# Side-chain replacements in a minibinder against YbeY

This site on endoribonuclease YbeY from *Blochmanniella pennsylvanica* posed a mixed chemical problem. Aromatic rings and prolines lay among charged side chains, histidines and exposed backbone, so a binder had to cover nonpolar surface without leaving buried polar groups unpaired.

Target sequence: MTSNQVIIDLQLACKNLHGLPNRKMFQSWVSAIFSIYKKKIELTVRIVDIKEMHYLNWYYLKKDCPTNVLSFPFTPPLGMKSPLLGDVVLCRQIIEYESKEKNVPGRSHWAHMIIHGSLHLLGYNHIVDKEAILMQRVERNILQKCGYRTCCHVAHR

Starting minibinder, 65 residues: MKRKRKPGDPPSGVKRYPLPNPDLYIEMVREPIGPDKALLTYYLKRKSGEEIFLFSYIEEIKVYQ

The two are predicted to dock like this:
């Protein structure tokens, strides 16, 4: 019997490694994407501190600030197939700050960030309102399959 | 000489893929040549350090927040 496979190349580039999600947690969260993507998934997950994220955001997007997540799609050579979707870079400090600011469990917010970044690698976007609504709906559904409660998914205050 | 990942490289800057012969592997090196392009080079490598260039190509780098 064939099974779907998730391969995570986890790069820990933080000064403090305590309390970070491990590779199995990322595999579990990314596996929920199989609800909408029926192929083998390989991706690089790099967890960084705020200084490296600031540099990447400036160098690639010309934004002089850090951010919570950056996604780098991989485009294989023409005619080649690759299960490598690309890379997701996650900023520890910003993700932890947002979890506290939003009053959500830390693991739930980490899962949301890797799912958000992975959806960009699959071609989802949020530049226009219709795209953003669709992407948010897909994100919510995938988070629910991870077992995380989503709150306020209808019009609210 | 073995390529090392530099600051600013995409996270997948060096990837290694096993082959059925355990002494051989494929090495893919992704080297930015600017914020919008990377040179990707594939090598067949032996664990002893020998390598054979296979091919390379230019990848357009896209980044999303």
């Amino acid at each position: 019997m064939t099974s779907n496979q998730v391969i995570i190349d986890l790069q820990l580039a933080c000064k403090n490694l305590h309390g970070l999600p491990n590779r199995k947690m990322f595999q579990s969260w990314v596996s929920a994407i199989f609800s909408i993507y029926k192929k083998k998934i390989e991706l690089t997950v790099r967890i960084v501190d705020i200084k490296e994220m600031h540099y990447l955001n400036w160098y690639y997007l010309k934004k002089d600030c850090p951010t919570n997540v950056l996604s780098f799609p991989f485009t294989p050579p023409l005619g080649m197939k690759s299960p490598l979707l690309g890379d997701v870079v996650l900023c520890r400090q910003i993700i932890e700050y947002e979890s506290k600011e939003k009053n959500v469990p830390g693991r739930s917010h980490w899962a949301h960030m890797i799912i958000h970044g992975s959806l960009h690698l699959l071609g989802y976007n949020h530049i226009v309102d219709k795209e953003a609504i669709l992407m948010q709906r897909v994100e919510r559904n995938i988070l629910q399959k991870c077992g995380y409660r989503t709150c306020c998914h209808v019009a609210h205050r | 000489m073995k390529r090392k990942r530099k600051p600013g490289d995409p996270p997948s800057g060096v990837k290694r893929y096993p082959l059925p012969n355990p002494d051989l592997y494929i090495e893919m090196v992704r080297e930015p040549i600017g914020p919008d392009k990377a040179l990707l080079t594939y090598y067949l490598k032996r664990k002893s350090g020998e390598e054979i260039f296979l091919f390379s190509y230019i990848e357009e780098i896209k980044v999303y927040q």

All structures, and all effects on binding, were computed rather than measured. Each variant made one replacement in the running best, initially the starting design, and was compared with it.

## 1. P11N

The loop replacement P11N ranked lower. Proline had rested against target T44, R46, F72, D87 and V89, with a backbone hydrogen bond to Q11. The variant could not be placed reliably, perhaps because asparagine lacked the ring's rigidity and nonpolar surface.

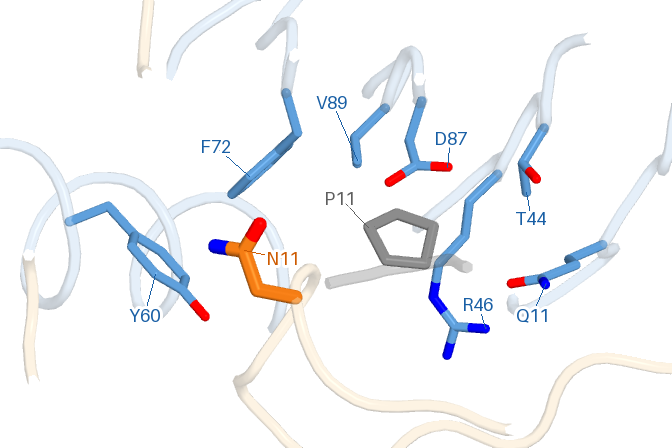
P11N laid onto the earlier pose, with the old side chain gray, the new one orange, and target residues including Q11, R46, F72 and D87 blue. Here and below, any dashes link polar atoms that lie close in one sampled model; a bond that most other predictions lack is treated as absent in the text.

## 2. Y57R

Y57R, in strand 4, reduced predicted binding. Tyrosine had lain against target P76 and P77 and hydrogen-bonded to the T75 backbone. With arginine, no dependable binding mode emerged. A flexible, charged chain was probably a poor substitute for a flat ring beside these prolines.

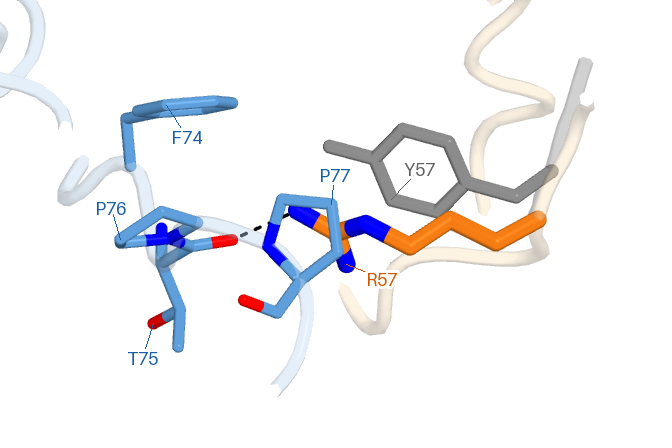
Y57R beside target F74, T75, P76 and P77.

## 3. Y57F

Y57F ranked higher and became the running best. Phenylalanine retained contact with target P77 but gave up P76 and the hydrogen bond to T75. That bond was apparently dispensable, possibly because it did little to repay the cost of stripping water from the hydroxyl.

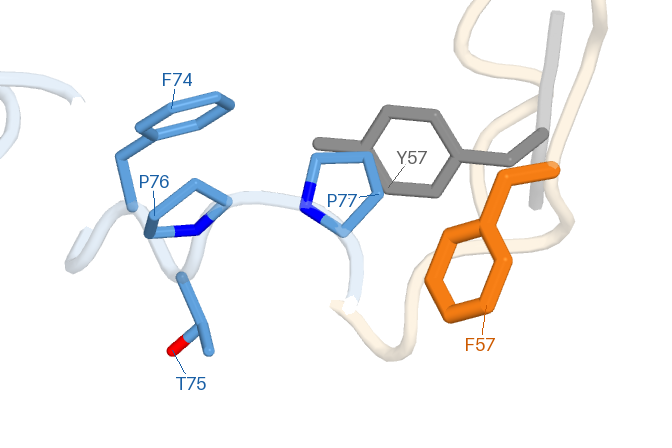
Y57F beside target F74, T75, P76 and P77.

## 4. Q65N

Shortening the binder's last side chain with Q65N was predicted to destabilize the complex. Glutamine had hydrogen-bonded to target K63 and T67 and leaned on L70, while its backbone bonded to H120 and H126. Asparagine added hydrogen bonds to target H116 and the V69 backbone but lost K63 and L70. Glutamine's reach and packing may have been worth more than the new bonds.

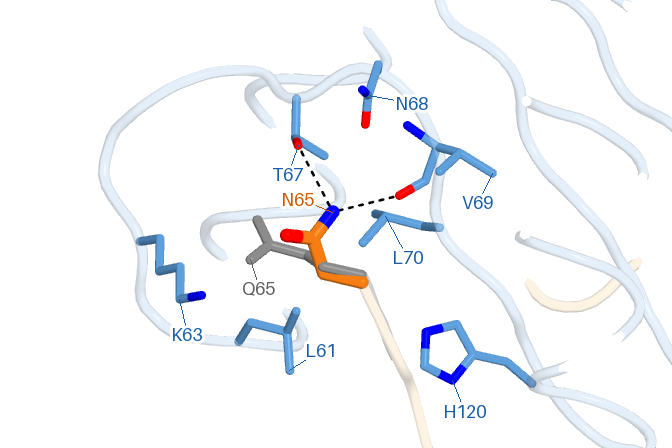
Q65N among target K63, T67, V69, L70 and H120.

## 5. S12F

Predicted binding was essentially unchanged by the loop replacement S12F, which was not kept. Serine had hydrogen-bonded to target D87 through both side chain and backbone, whereas phenylalanine met target Y60. A salt bridge from binder K15 to target E42 also disappeared. The aromatic contact may have offset these polar losses.

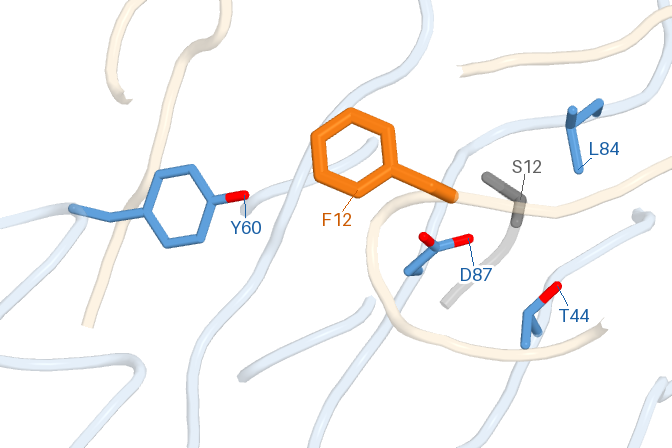
S12F with target T44, Y60, L84 and D87.

## 6. V63E

With V63E in its C-terminal loop, the design was expected to be a far weaker binder. Valine had nestled among target Y60, L61, L70 and F72, and the glutamate variant had no trustworthy placement. The likely cause was the cost of burying a carboxylate in such hydrophobic surroundings.

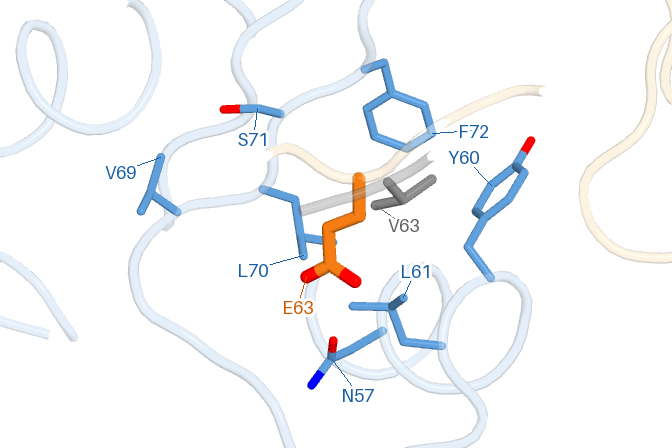
V63E laid onto the earlier pose, with target Y60, L61, L70 and F72.

## 7. P11H

P11H was predicted to bind worse. Of proline's broad set of contacts, histidine retained only target F72, and the backbone hydrogen bond to Q11 was gone. Together with P11N, this suggested that the compact, rigid ring suited this loop better than a polar side chain.

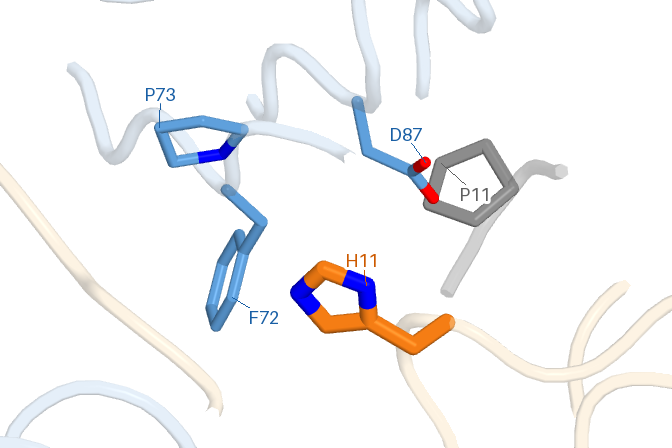
P11H near target F72, P73 and D87, with the old binder laid onto the new pose.

## 8. Y42L

Y42L, in strand 3, ranked about level with the running best and was not carried forward. Tyrosine had covered target P77 and M80, while leucine reached only M80. Binder K62 gained contact with target P73, and binder K15 lost its salt bridge to target E42. An aromatic ring seemed optional here.

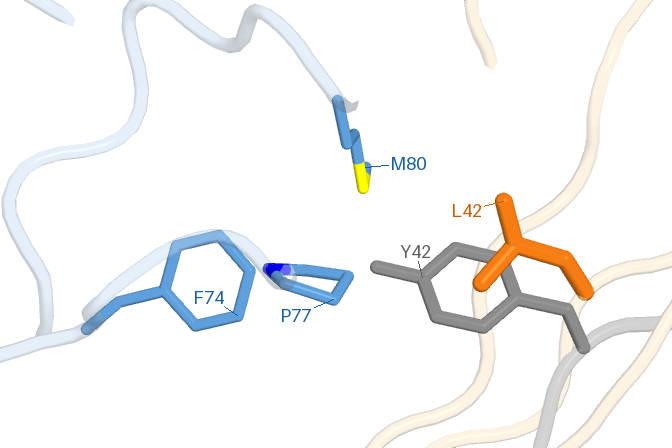
Y42L with target F74, P77 and M80.

## 9. K62Y

K62Y, in the C-terminal loop, sharply reduced predicted binding. Lysine had only grazed target S71, F72 and P73, while tyrosine settled against P73. The bridge from binder K15 to target E42 was lost, but the neutral variants had lost it too, so the contacts did not explain the drop.

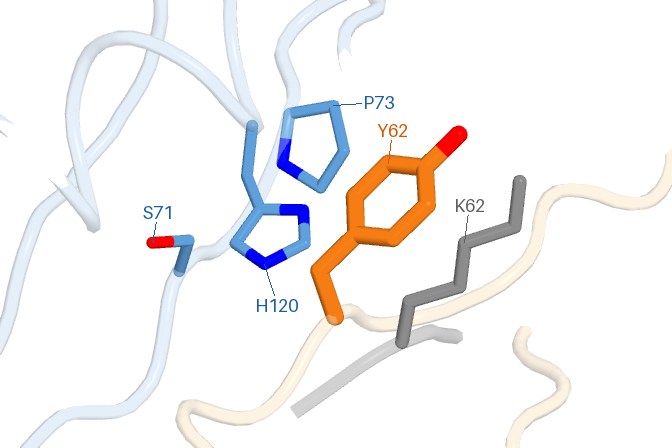
K62Y near target S71, P73 and H120, with the old binder laid onto the new pose.

## 10. G34Y

The strand 2 replacement G34Y ranked lower. Glycine had brushed target Y59, and tyrosine found no lasting partner. So small a change in contact explained little, though the binder may have relied on glycine's backbone freedom.

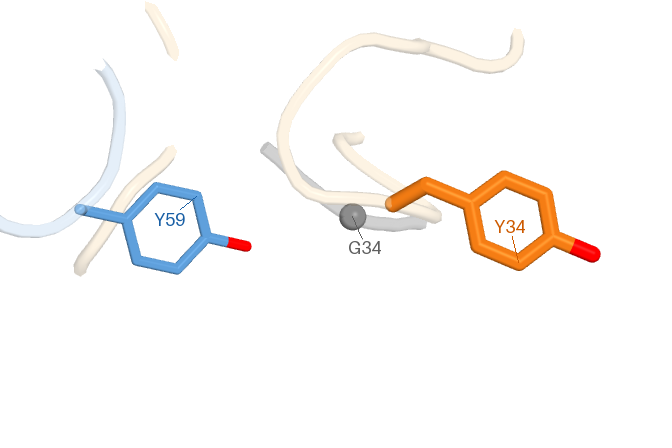
G34Y with target Y59.

## 11. M28Y

M28Y, also in strand 2, was predicted to bind far worse. Methionine had lain against target F74, and the variant yielded no convincing complex. A pliable chain could probably fit around that ring where a bulky, rigid tyrosine could not.

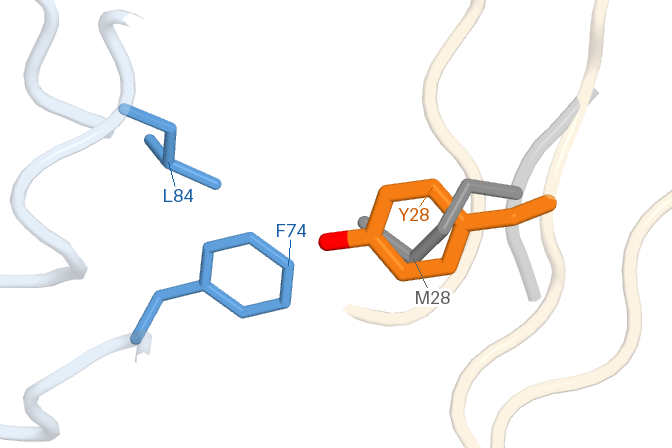
M28Y laid onto the earlier pose, with target F74 and L84.

## 12. F55N

F55N, in strand 4, was predicted to destabilize the complex severely. Phenylalanine had covered target P77 and M80, whereas asparagine left the binder's position uncertain. A small amide presumably could not supply the nonpolar surface those residues favored.

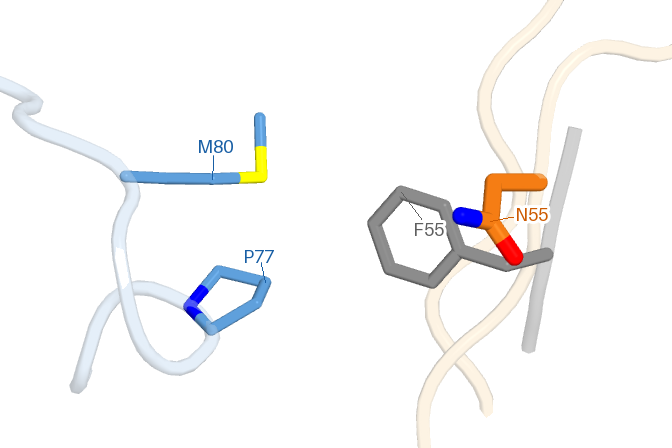
F55N with target P77 and M80.

## 13. S12K

S12K ranked far lower. Serine had hydrogen-bonded to target D87, and although lysine could in principle pair with that acid, no reliable arrangement was found. Since phenylalanine had been tolerated, neither bulk nor the lost bonds seemed a sufficient cause. The positive charge was a likelier one, perhaps because binder R30 already engaged D87.

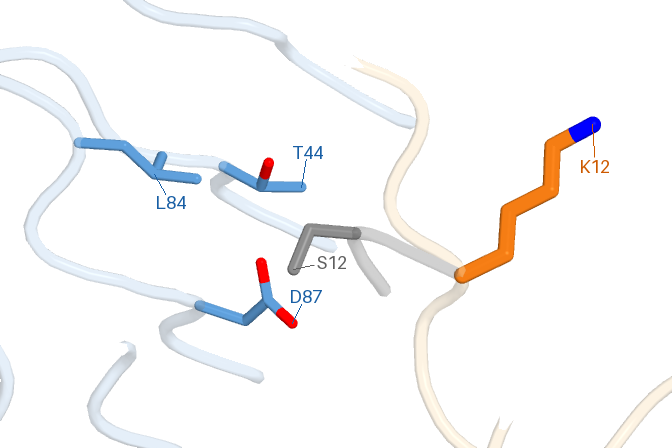
S12K with target T44, L84 and D87.

## 14. K4E

The charge reversal K4E improved predicted binding and joined Y57F in the running best. In the N-terminal loop, lysine had made no persistent target contact, and glutamate only skimmed target Y55. Binder K62 also gained contact with target P73. The benefit may have been indirect, from easing repulsion within the binder's very basic N-terminus.

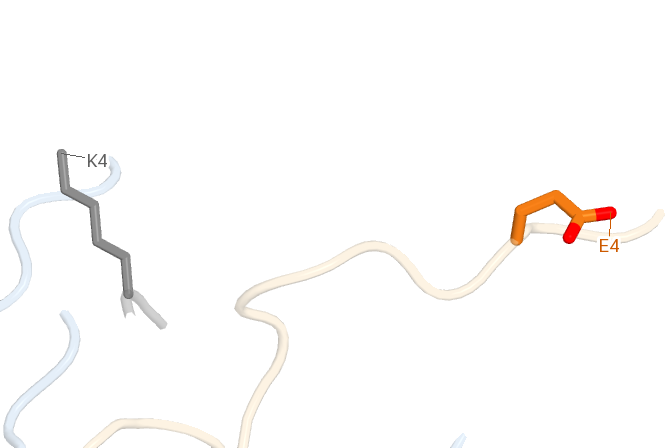
K4E with the old binder laid onto the new pose and no target residue near enough to draw.

## 15. L40V

With L40V in strand 3, the design was expected to be a stronger binder, and it became the running best. Leucine had touched target F74 and P77, while valine kept only F74. Binder Y42 also lost P77, but binder F57 reached F74, and binder Y17 gained packing and a hydrogen bond with target E42. The smaller, strand-favoring residue may have let its neighbors settle more closely.

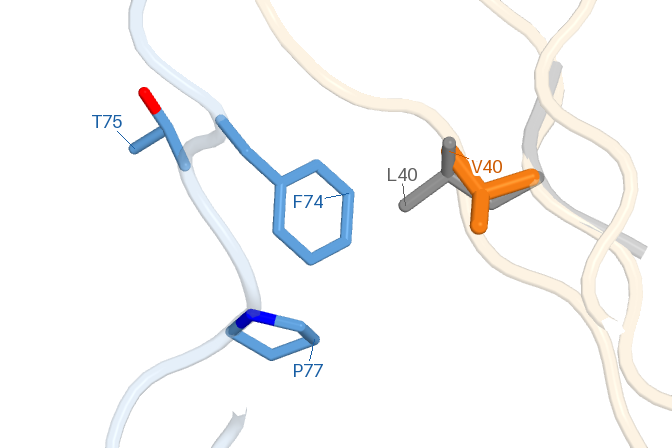
L40V with target F74, T75 and P77.

## 16. R30W

Predicted binding was greatly reduced by R30W in strand 2. Arginine had formed a salt bridge with target D87, hydrogen-bonded to the P73 backbone and lain along F74. Tryptophan made only glancing contact with target Y60. Other contacts shifted too, with binder R3 and R5 leaving target Y55. The indole apparently could not replace arginine's combination of charge, hydrogen bonding and reach.

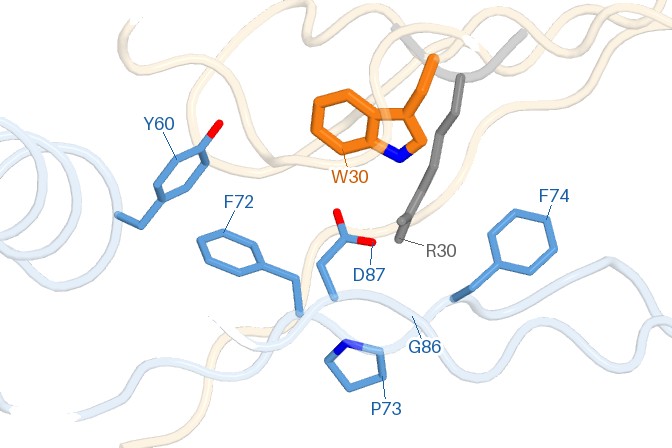
R30W among target Y60, P73, F74 and D87.

## 17. F57Y

Restoring tyrosine with F57Y left predicted binding about the same, so phenylalanine stayed. It had by then been contacting target F74, P76, P77 and M80. Tyrosine kept the prolines and exchanged the others for a hydrogen bond to the T75 backbone, while binder F55 gained target P77. Phenylalanine's earlier advantage thus seemed to depend on the surrounding sequence.

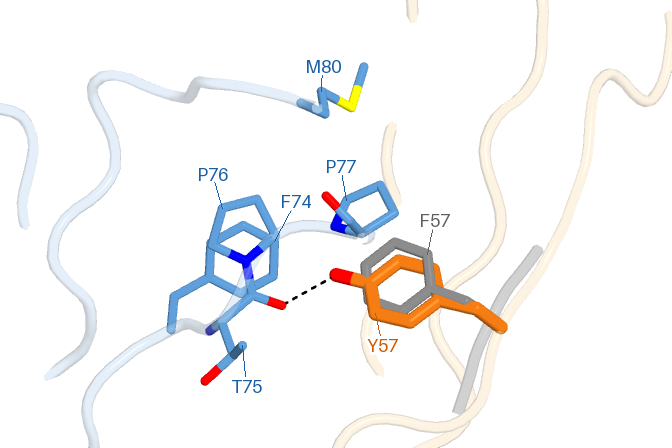
F57Y with target F74, T75, P76, P77 and M80.

## The final design

The best design overall carried K4E, L40V and Y57F. It ranked far higher than the start, and its interface was predicted with confidence.

Final sequence: MKRERKPGDPPSGVKRYPLPNPDLYIEMVREPIGPDKALVTYYLKRKSGEEIFLFSFIEEIKVYQ

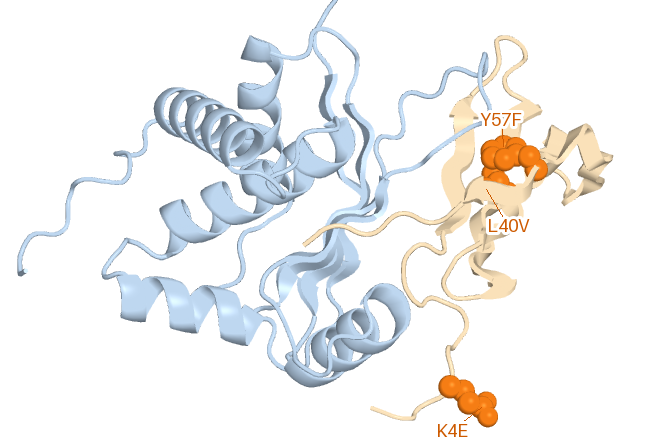
The final complex, with the target pale blue, the binder pale orange, and side chains that differ from the start as orange spheres.

## What this target wants from a binder

The predictions favored nonpolar cover for the target's stretch from F74 to M80. On the binder, that meant flexible methionine at 28, compact valine at 40, phenylalanine at 55 and either phenylalanine or tyrosine at 57, while 42 accepted tyrosine or leucine. Around target F72, they favored binder P11 and a small hydrophobic residue at 63.

The favored polar anchors were binder R30, spanning target D87 and the P73 backbone, and binder Q65, reaching target K63 and T67. At the margin, glutamate was preferred to lysine at binder position 4.

The predictions argued against the charges tried at binder positions 12, 57 and 63, polar replacements at 11 and 55, a shorter amide at 65, and large aromatics at 28, 30, 34 and 62. Even positions with little target contact, such as 34 and 62, were not free to change.